The surface covered by this nanobody combined a helical stretch carrying both charged and hydrophobic side chains, a neighbouring patch of strands and loops rich in aromatics, and arginines near the C-terminus. It belonged to a DUF3081 domain-containing protein from Gammaproteobacteria.

Target sequence: MTHHWATRDALLLFDVIVSTGQYSEGARELSGIRAWHDYDGYTCWLSFKDLTLTITFHGGLLIECDHKQTRDEFDQQGRHLLATRKARR

Starting nanobody: EVQLVESGGGLVQAGDSLRLSCTASGRTSSIKGMAWFRQAPGKEREFVSVIRWRDGSTDYADSVRGRFSISADSAKNTVYLQMNSLKPEDTAVYYCAVTDLASYYLPGHEDAYEHWGQGTQVTVSS

Here is the predicted structure of the unmutated complex.
Amino acid sequence: MTHHWATRDALLLFDVIVSTGQYSEGARELSGIRAWHDYDGYTCWLSFKDLTLTITFHGGLLIECDHKQTRDEFDQQGRHLLATRKARR
Amino acid sequence: EVQLVESGGGLVQAGDSLRLSCTASGRTSSIKGMAWFRQAPGKEREFVSVIRWRDGSTDYADSVRGRFSISADSAKNTVYLQMNSLKPEDTAVYYCAVTDLASYYLPGHEDAYEHWGQGTQVTVSS
């Protein structure tokens, strides 16, 4: 099932990874999802295998992924992490 | 739910100072930071400043950097915006907002903020 990513949900997922993930090779990583940002904070990225999700300052959200299965896995993992965050609030 | 009340707006002349305040009440334990936005007539709402609860770090829009200063009083669940050297282009409704995001990446993005105040009018005459 393909999940539609609202920008706020993408920001929440980014926040979970940056806040609780482990540092590895220039990014924070949690459950296979990596998160990083540019120096001045105008762009944030999430990656999962060959998938990249880009969040820009003006609210643009772009998902680039070659394989539907990778997108489905990302959507499932991302929803799980957000549900876990919501439960712990 | 969180309720936010802004105060301190008014009519001033160019060069004057004003201090805005915003007090949060209700379920405040999830607040990770507070910010100010503003909206001039006919324009989109724009980021002004943010302060992070965790480490007290701040950020400012380029248009106000050096003139405005954000601070917080955690005992009162209150943040302040000190606005110095006011210009007519600072005329706007100023809104307080709270974020539940521990990271402040993209602080100018409205979707980073969970709750918003009703706003206070600042008018700067030339």

Nothing here was measured: the complexes were predicted, and each mutation's effect on binding was computed from them. Numbering is sequential along each chain, with no antibody scheme. Every residue below numbered 100 or higher is in the binder's CDR3, and every lower number is the target's.

The first candidate, D100P, was predicted to be harmful. D100 had formed salt bridges with the target's R8, R85 and R89, plus a backbone hydrogen bond to R85. With proline, the binder could not be placed reliably. Proline has neither a charge nor a backbone NH and restricts the loop's shape, any of which could have mattered.

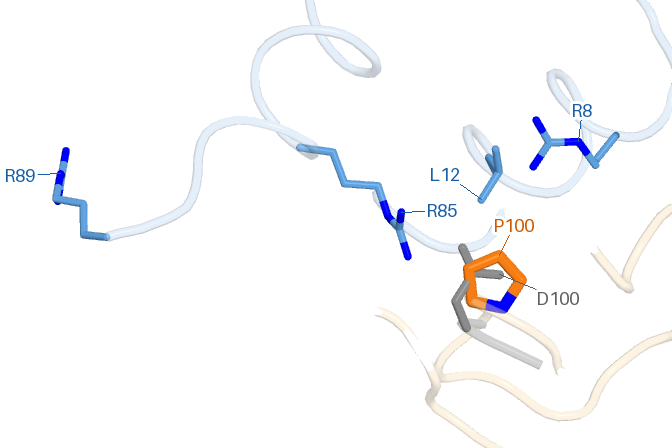
D100P is shown with target R8, R85 and R89, with the old side chain gray, the new one orange and the target's residues blue. Dashes in these pictures mark polar contacts in a single prediction; the discussion ignores those that don't recur across predictions.

A112Y with Y113Q was predicted to be very harmful. A112 had only grazed R8 and L11, and Y113 only R8, yet replacing them left no dependable binding geometry. Such light contacts don't explain so large a loss.

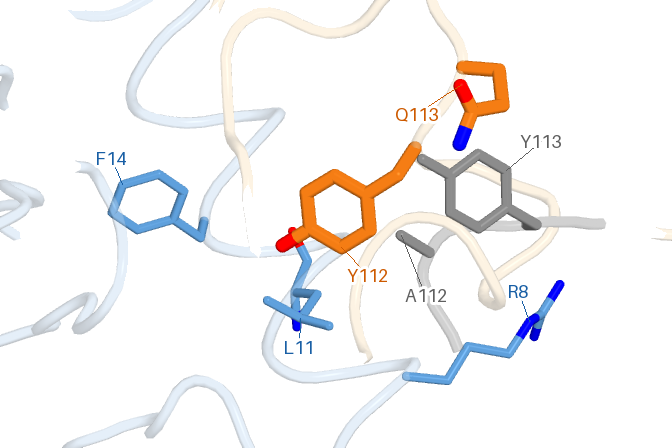
A112Y and Y113Q are shown near target R8, L11 and F14.

Pairing H109I with E114D was predicted to be helpful. H109 had rested against T7 and G59 and hydrogen-bonded to the G59 backbone. Isoleucine gave up that bond and lay against L11, F57 and G59, a plausible match for a greasy side chain. The shorter D114 lost the salt bridge to R89 and just brushed R8, while L106 lost contact with L11. Neither mutation could be credited alone, and both were carried forward.

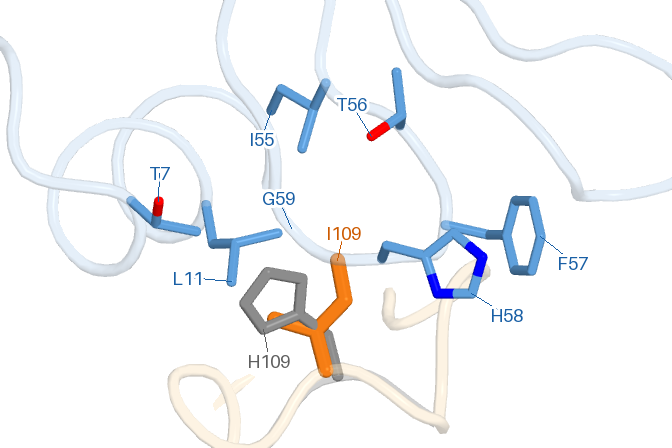
H109I is shown among target T7, L11, F57 and G59.

On that new background, L106F was predicted to be harmless but no gain. Leucine had touched Y42, C44, I55 and F57, whereas phenylalanine kept only the two aromatics. A new backbone hydrogen bond from A112 to R8 may have compensated. Leucine stayed.

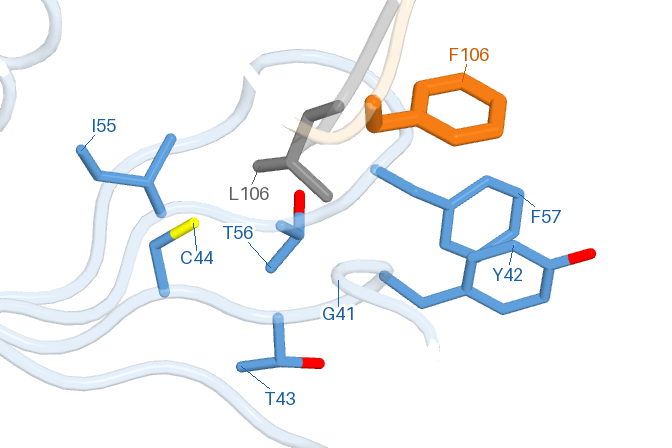
L106F is shown with target Y42, C44, I55 and F57.

The prediction for I109M plus D111Y was harmful. Methionine held on to L11 and F57 but not G59. D111 had leaned on T7 and R8, with a backbone hydrogen bond to R8, and tyrosine instead lay against T7, H58 and G59. Elsewhere, D114 gained a salt bridge to R8, L106 traded I55 for G41, and S103 lost contact with V18, so no single cause stood out.

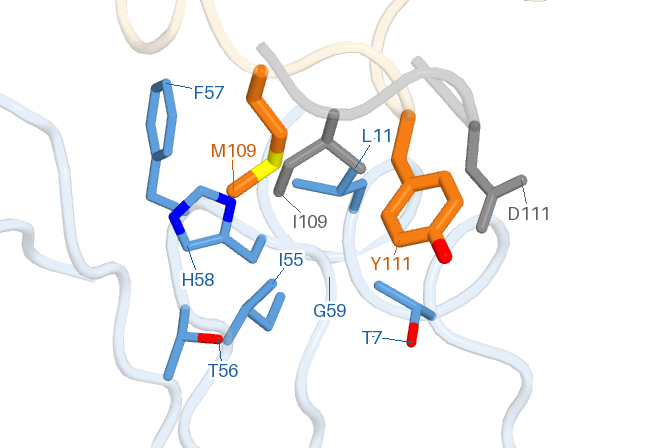
I109M and D111Y are shown beside target T7, L11, F57, H58 and G59.

A102Y was predicted to be neutral and was not kept. The backbone hydrogen bond to D15 survived, the ring added contact with S19, and L106 exchanged F57 for T43. Position 102 seemed to contribute mainly through its main chain.

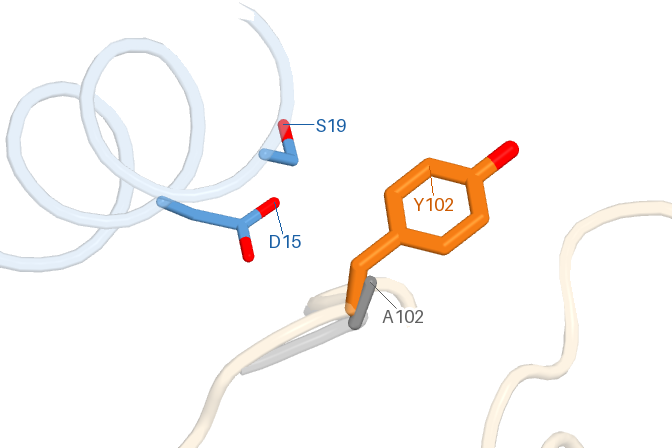
A102Y is shown next to target D15 and S19.

Together, L101I and D111E were predicted to be helpful. Isoleucine retained leucine's contacts with L12 and D15 and added L11, covering more of the helix's hydrophobic surface. E111 did what aspartate had done at T7 and R8, and A112 gained a backbone hydrogen bond to R8. A closer fit to the helix may have been the reason, though the two mutations were not separated. This became the best design so far.

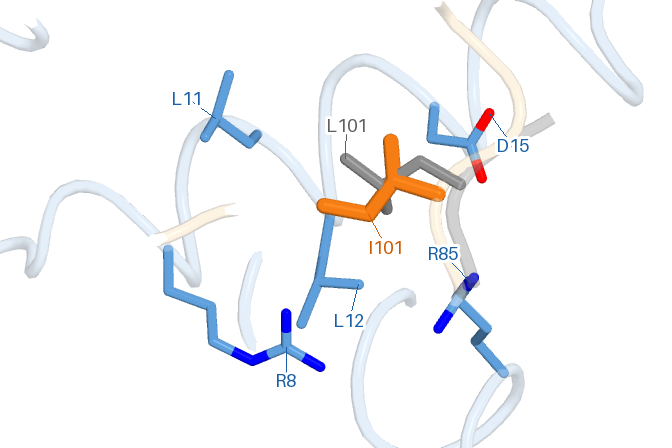
L101I is shown against target L11, L12 and D15.

L106I combined with E111Y was predicted to be severely harmful. Leucine had reached Y42, C44, I55 and F57, but isoleucine, which branches closer to the backbone, reached only C44. Y111 touched T7 and G59 and again lost both the packing and the backbone hydrogen bond with R8. Either loss could have been costly.

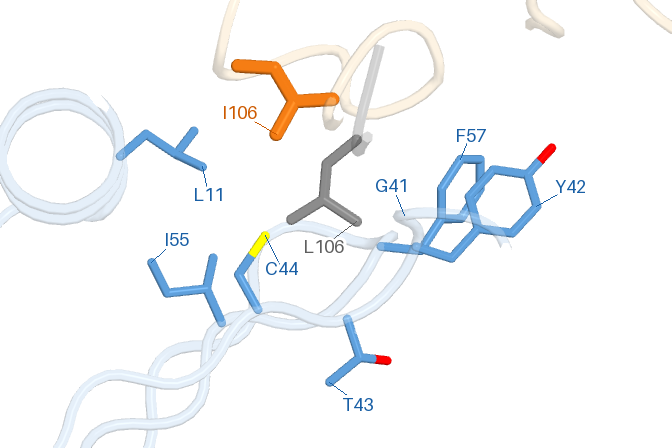
L106I is shown with target Y42, C44, I55 and F57.

Y105L came out as harmless in the prediction, without improving anything. Leucine touched F14, H37 and C44 just as tyrosine had, suggesting that neither the ring nor its hydroxyl was essential. Tyrosine remained in the best design so far.

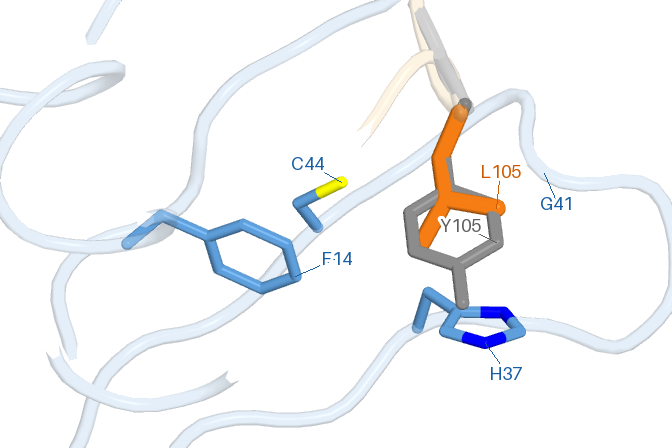
Y105L is shown near target F14, H37 and C44.

The candidate carrying D100W and A102K was predicted to be very harmful. Tryptophan replaced the salt bridges to R8, R85 and R89 and the backbone bond to R85 with simple packing against R89. K102 lost its backbone bond to D15 and only skimmed D15 and S19. I101 also let go of L11, and a new salt bridge from D114 to R8 did not rescue the design. Removing an acid from among arginines probably contributed.

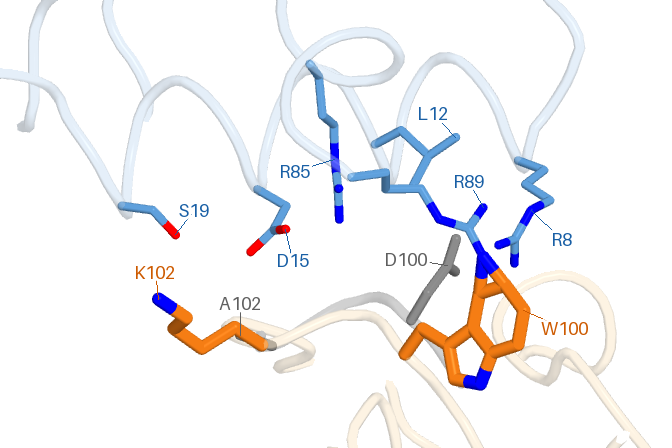
D100W and A102K are shown with target R8, D15, S19, R85 and R89.

By itself, S103R was predicted to be strongly harmful. Serine had hydrogen-bonded to D15 through both backbone and side chain. Arginine kept only the backbone bond and lay along V18 and S19, while L106 lost F57. Despite the opposite charges, no salt bridge to D15 formed, perhaps because arginine was too long for so close a partner.

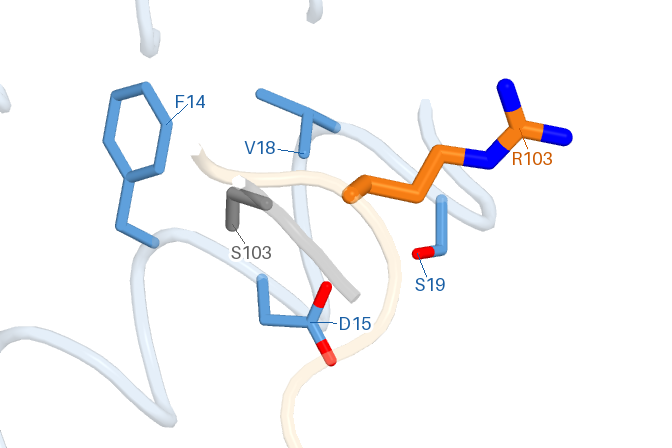
S103R is shown beside target D15, V18 and S19.

For Y105I with I109F, the predicted effect was very harmful. I105 kept F14 but left H37 and C44 for L11. F109 kept L11 and F57, lost G59 and extended to I55 and T56, while L106 gave up I55 and picked up G41. The larger ring may have intruded on leucine's space, although the change at 105 could also have been responsible.

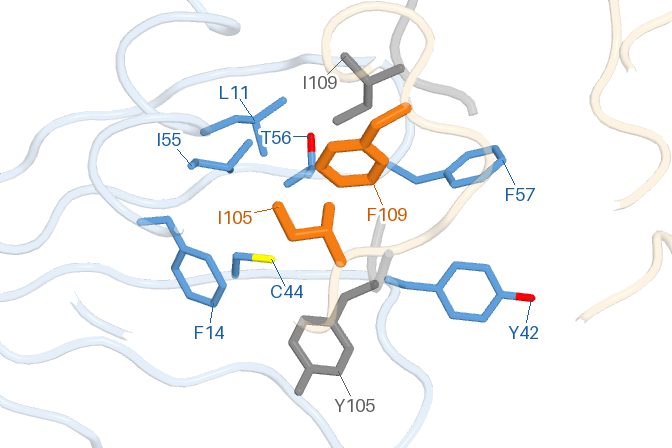
I109F and Y105I are shown among target L11, F14, I55, T56 and F57.

E111Q was predicted to be harmless, with no advantage over glutamate, which stayed. Glutamine preserved the contacts with T7 and R8 and the backbone bond to R8. Even beside an arginine, this position apparently did not need a negative charge.

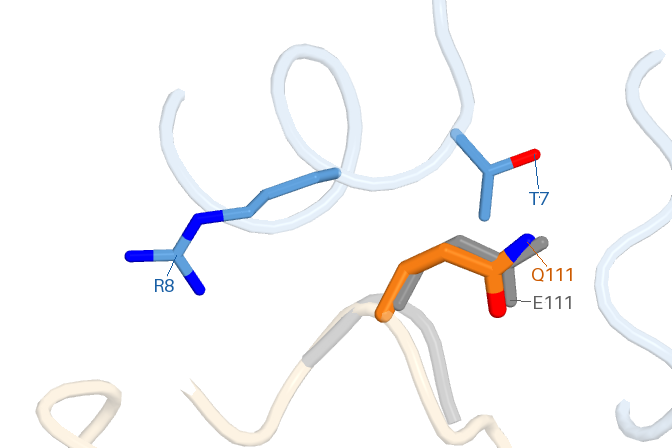
E111Q is shown with target T7 and R8.

The single mutation Y113D was predicted to be highly harmful. Tyrosine had hardly met R8, yet with aspartate the complex could not be modelled with confidence. Target contacts don't account for this. Since Y113Q had been part of a similar result, the tyrosine might have been supporting the loop's own shape.

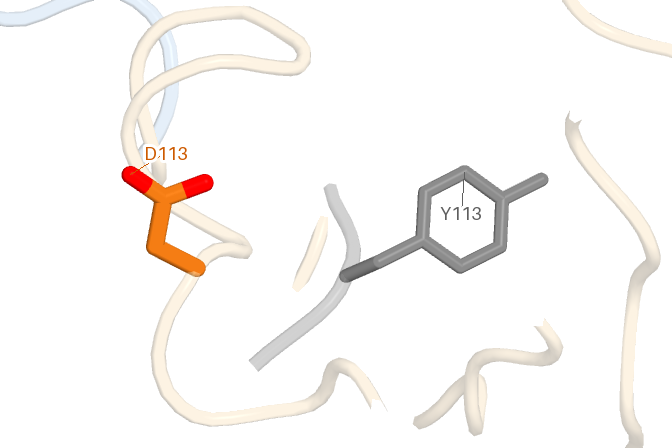
Y113D is shown laid onto the earlier design's pose, with no target residue close enough to draw.

S103T was predicted to be neutral. Threonine also carries a hydroxyl close to the backbone, and it kept both kinds of hydrogen bond to D15 while adding contact with V18. The extra packing brought no clear benefit, so serine was retained.

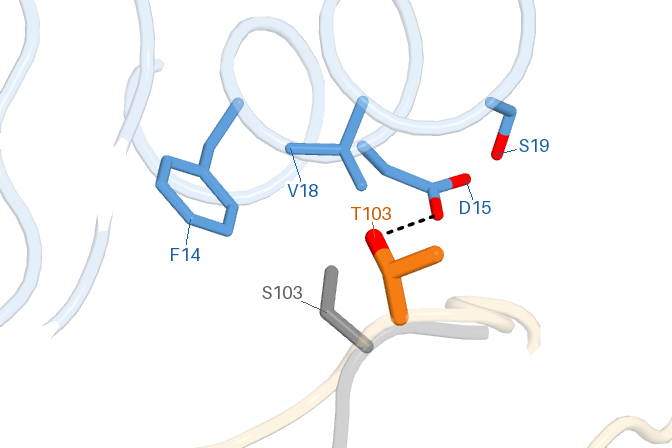
S103T is shown near target D15 and V18.

At the same position, S103V was predicted to be harmful. The hydrogen bonds to D15 disappeared, and valine made no lasting contact with the target. Because valine is nearly threonine's shape, with a methyl in place of the hydroxyl, the comparison pointed to the hydroxyl as the useful feature.

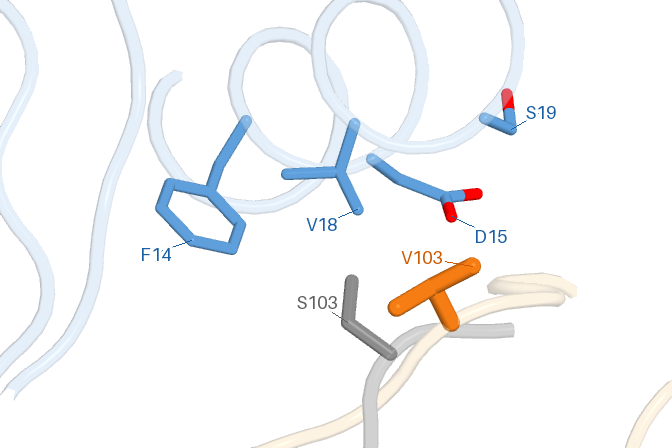
S103V is shown near target D15 and V18.

Combining S103G with A112Q was predicted to be very harmful. Glycine lost the hydrogen bonds to D15 and scarcely reached it. Q112 kept its backbone bond to R8 and added L11, but neighbouring E111 lost its T7 contact and its own backbone bond to R8. The missing hydroxyl fitted the earlier pattern, though glutamine may have shared the blame.

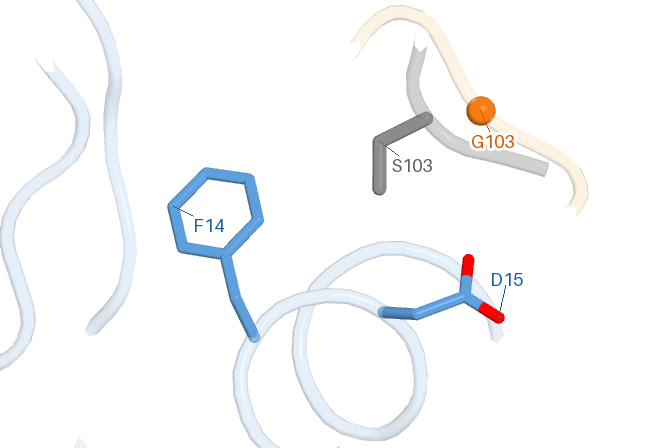
S103G is shown beside target F14 and D15.

D100R alongside D114A was predicted to be severely harmful. D100 had been paired with R8, R85 and R89, whereas D114 had only brushed R8 and R89. The variant gave no trustworthy pose to inspect, but repulsion from placing an arginine among arginines was a likely factor.

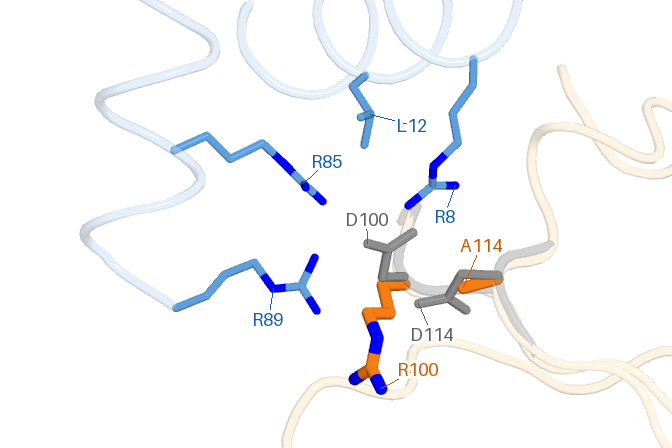
D100R and D114A are shown laid onto the earlier design's pose, near target R8, R85 and R89.

Y105F was predicted to be helpful and was kept. Tyrosine had touched F14, H37 and C44, yet phenylalanine had no consistent target contact. Instead, Y104 took over H37 and C44 and L106 added G41, while I101 lost L11 and A112 lost its backbone bond to R8. The benefit therefore seemed indirect, perhaps from the loop settling differently.

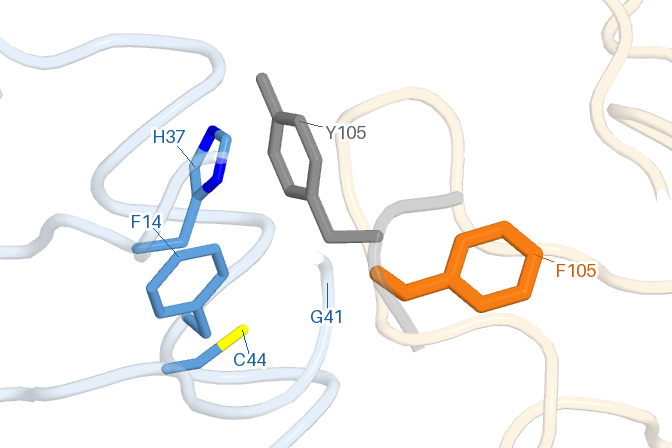
Y105F is shown with target F14, H37, G41 and C44.

That candidate was the best overall, carrying L101I, Y105F, H109I, D111E and E114D. It was predicted to be far better than the starting nanobody, and its interface was modelled with confidence.

Final sequence: EVQLVESGGGLVQAGDSLRLSCTASGRTSSIKGMAWFRQAPGKEREFVSVIRWRDGSTDYADSVRGRFSISADSAKNTVYLQMNSLKPEDTAVYYCAVTDIASYFLPGIEEAYDHWGQGTQVTVSS

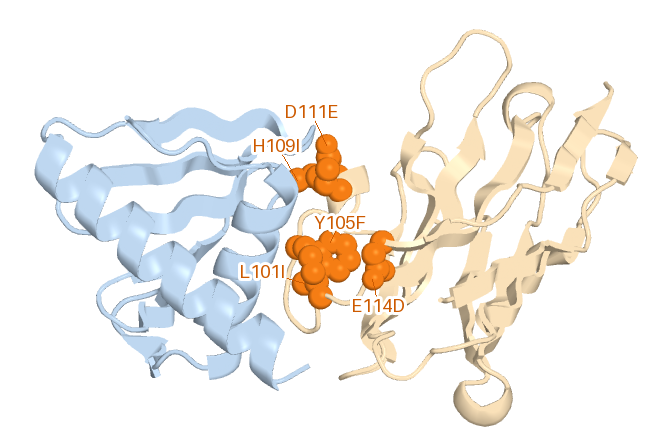
The whole final complex is shown with the target pale blue, the binder pale orange and the side chains that differ from the start as orange spheres.

Overall, the predictions favored a CDR3 with two polar anchors. One was aspartate at 100, which in the final model formed a salt bridge with target R8 and a backbone hydrogen bond to R85. The other was serine or threonine at 103, whose hydroxyl joined the backbones of 102 and 103 in holding target D15. Around them, the favored packing came from isoleucine at 101 against L12 and D15, tyrosine at 104 against H37 and C44, leucine at 106 across G41 to C44, I55 and F57, and isoleucine at 109 against L11, F57 and G59. Phenylalanine was preferred at 105, and either glutamate or glutamine at 111 maintained the hold on T7 and R8.

The predictions argued against removing the acid at 100, losing the small hydroxyl side chain at 103, or replacing Y113 merely because it made little contact. Tyrosine at 111, isoleucine at 105 or 106, lysine at 102 and larger residues at 109 or 112 also looked risky, although each was seen only alongside another mutation.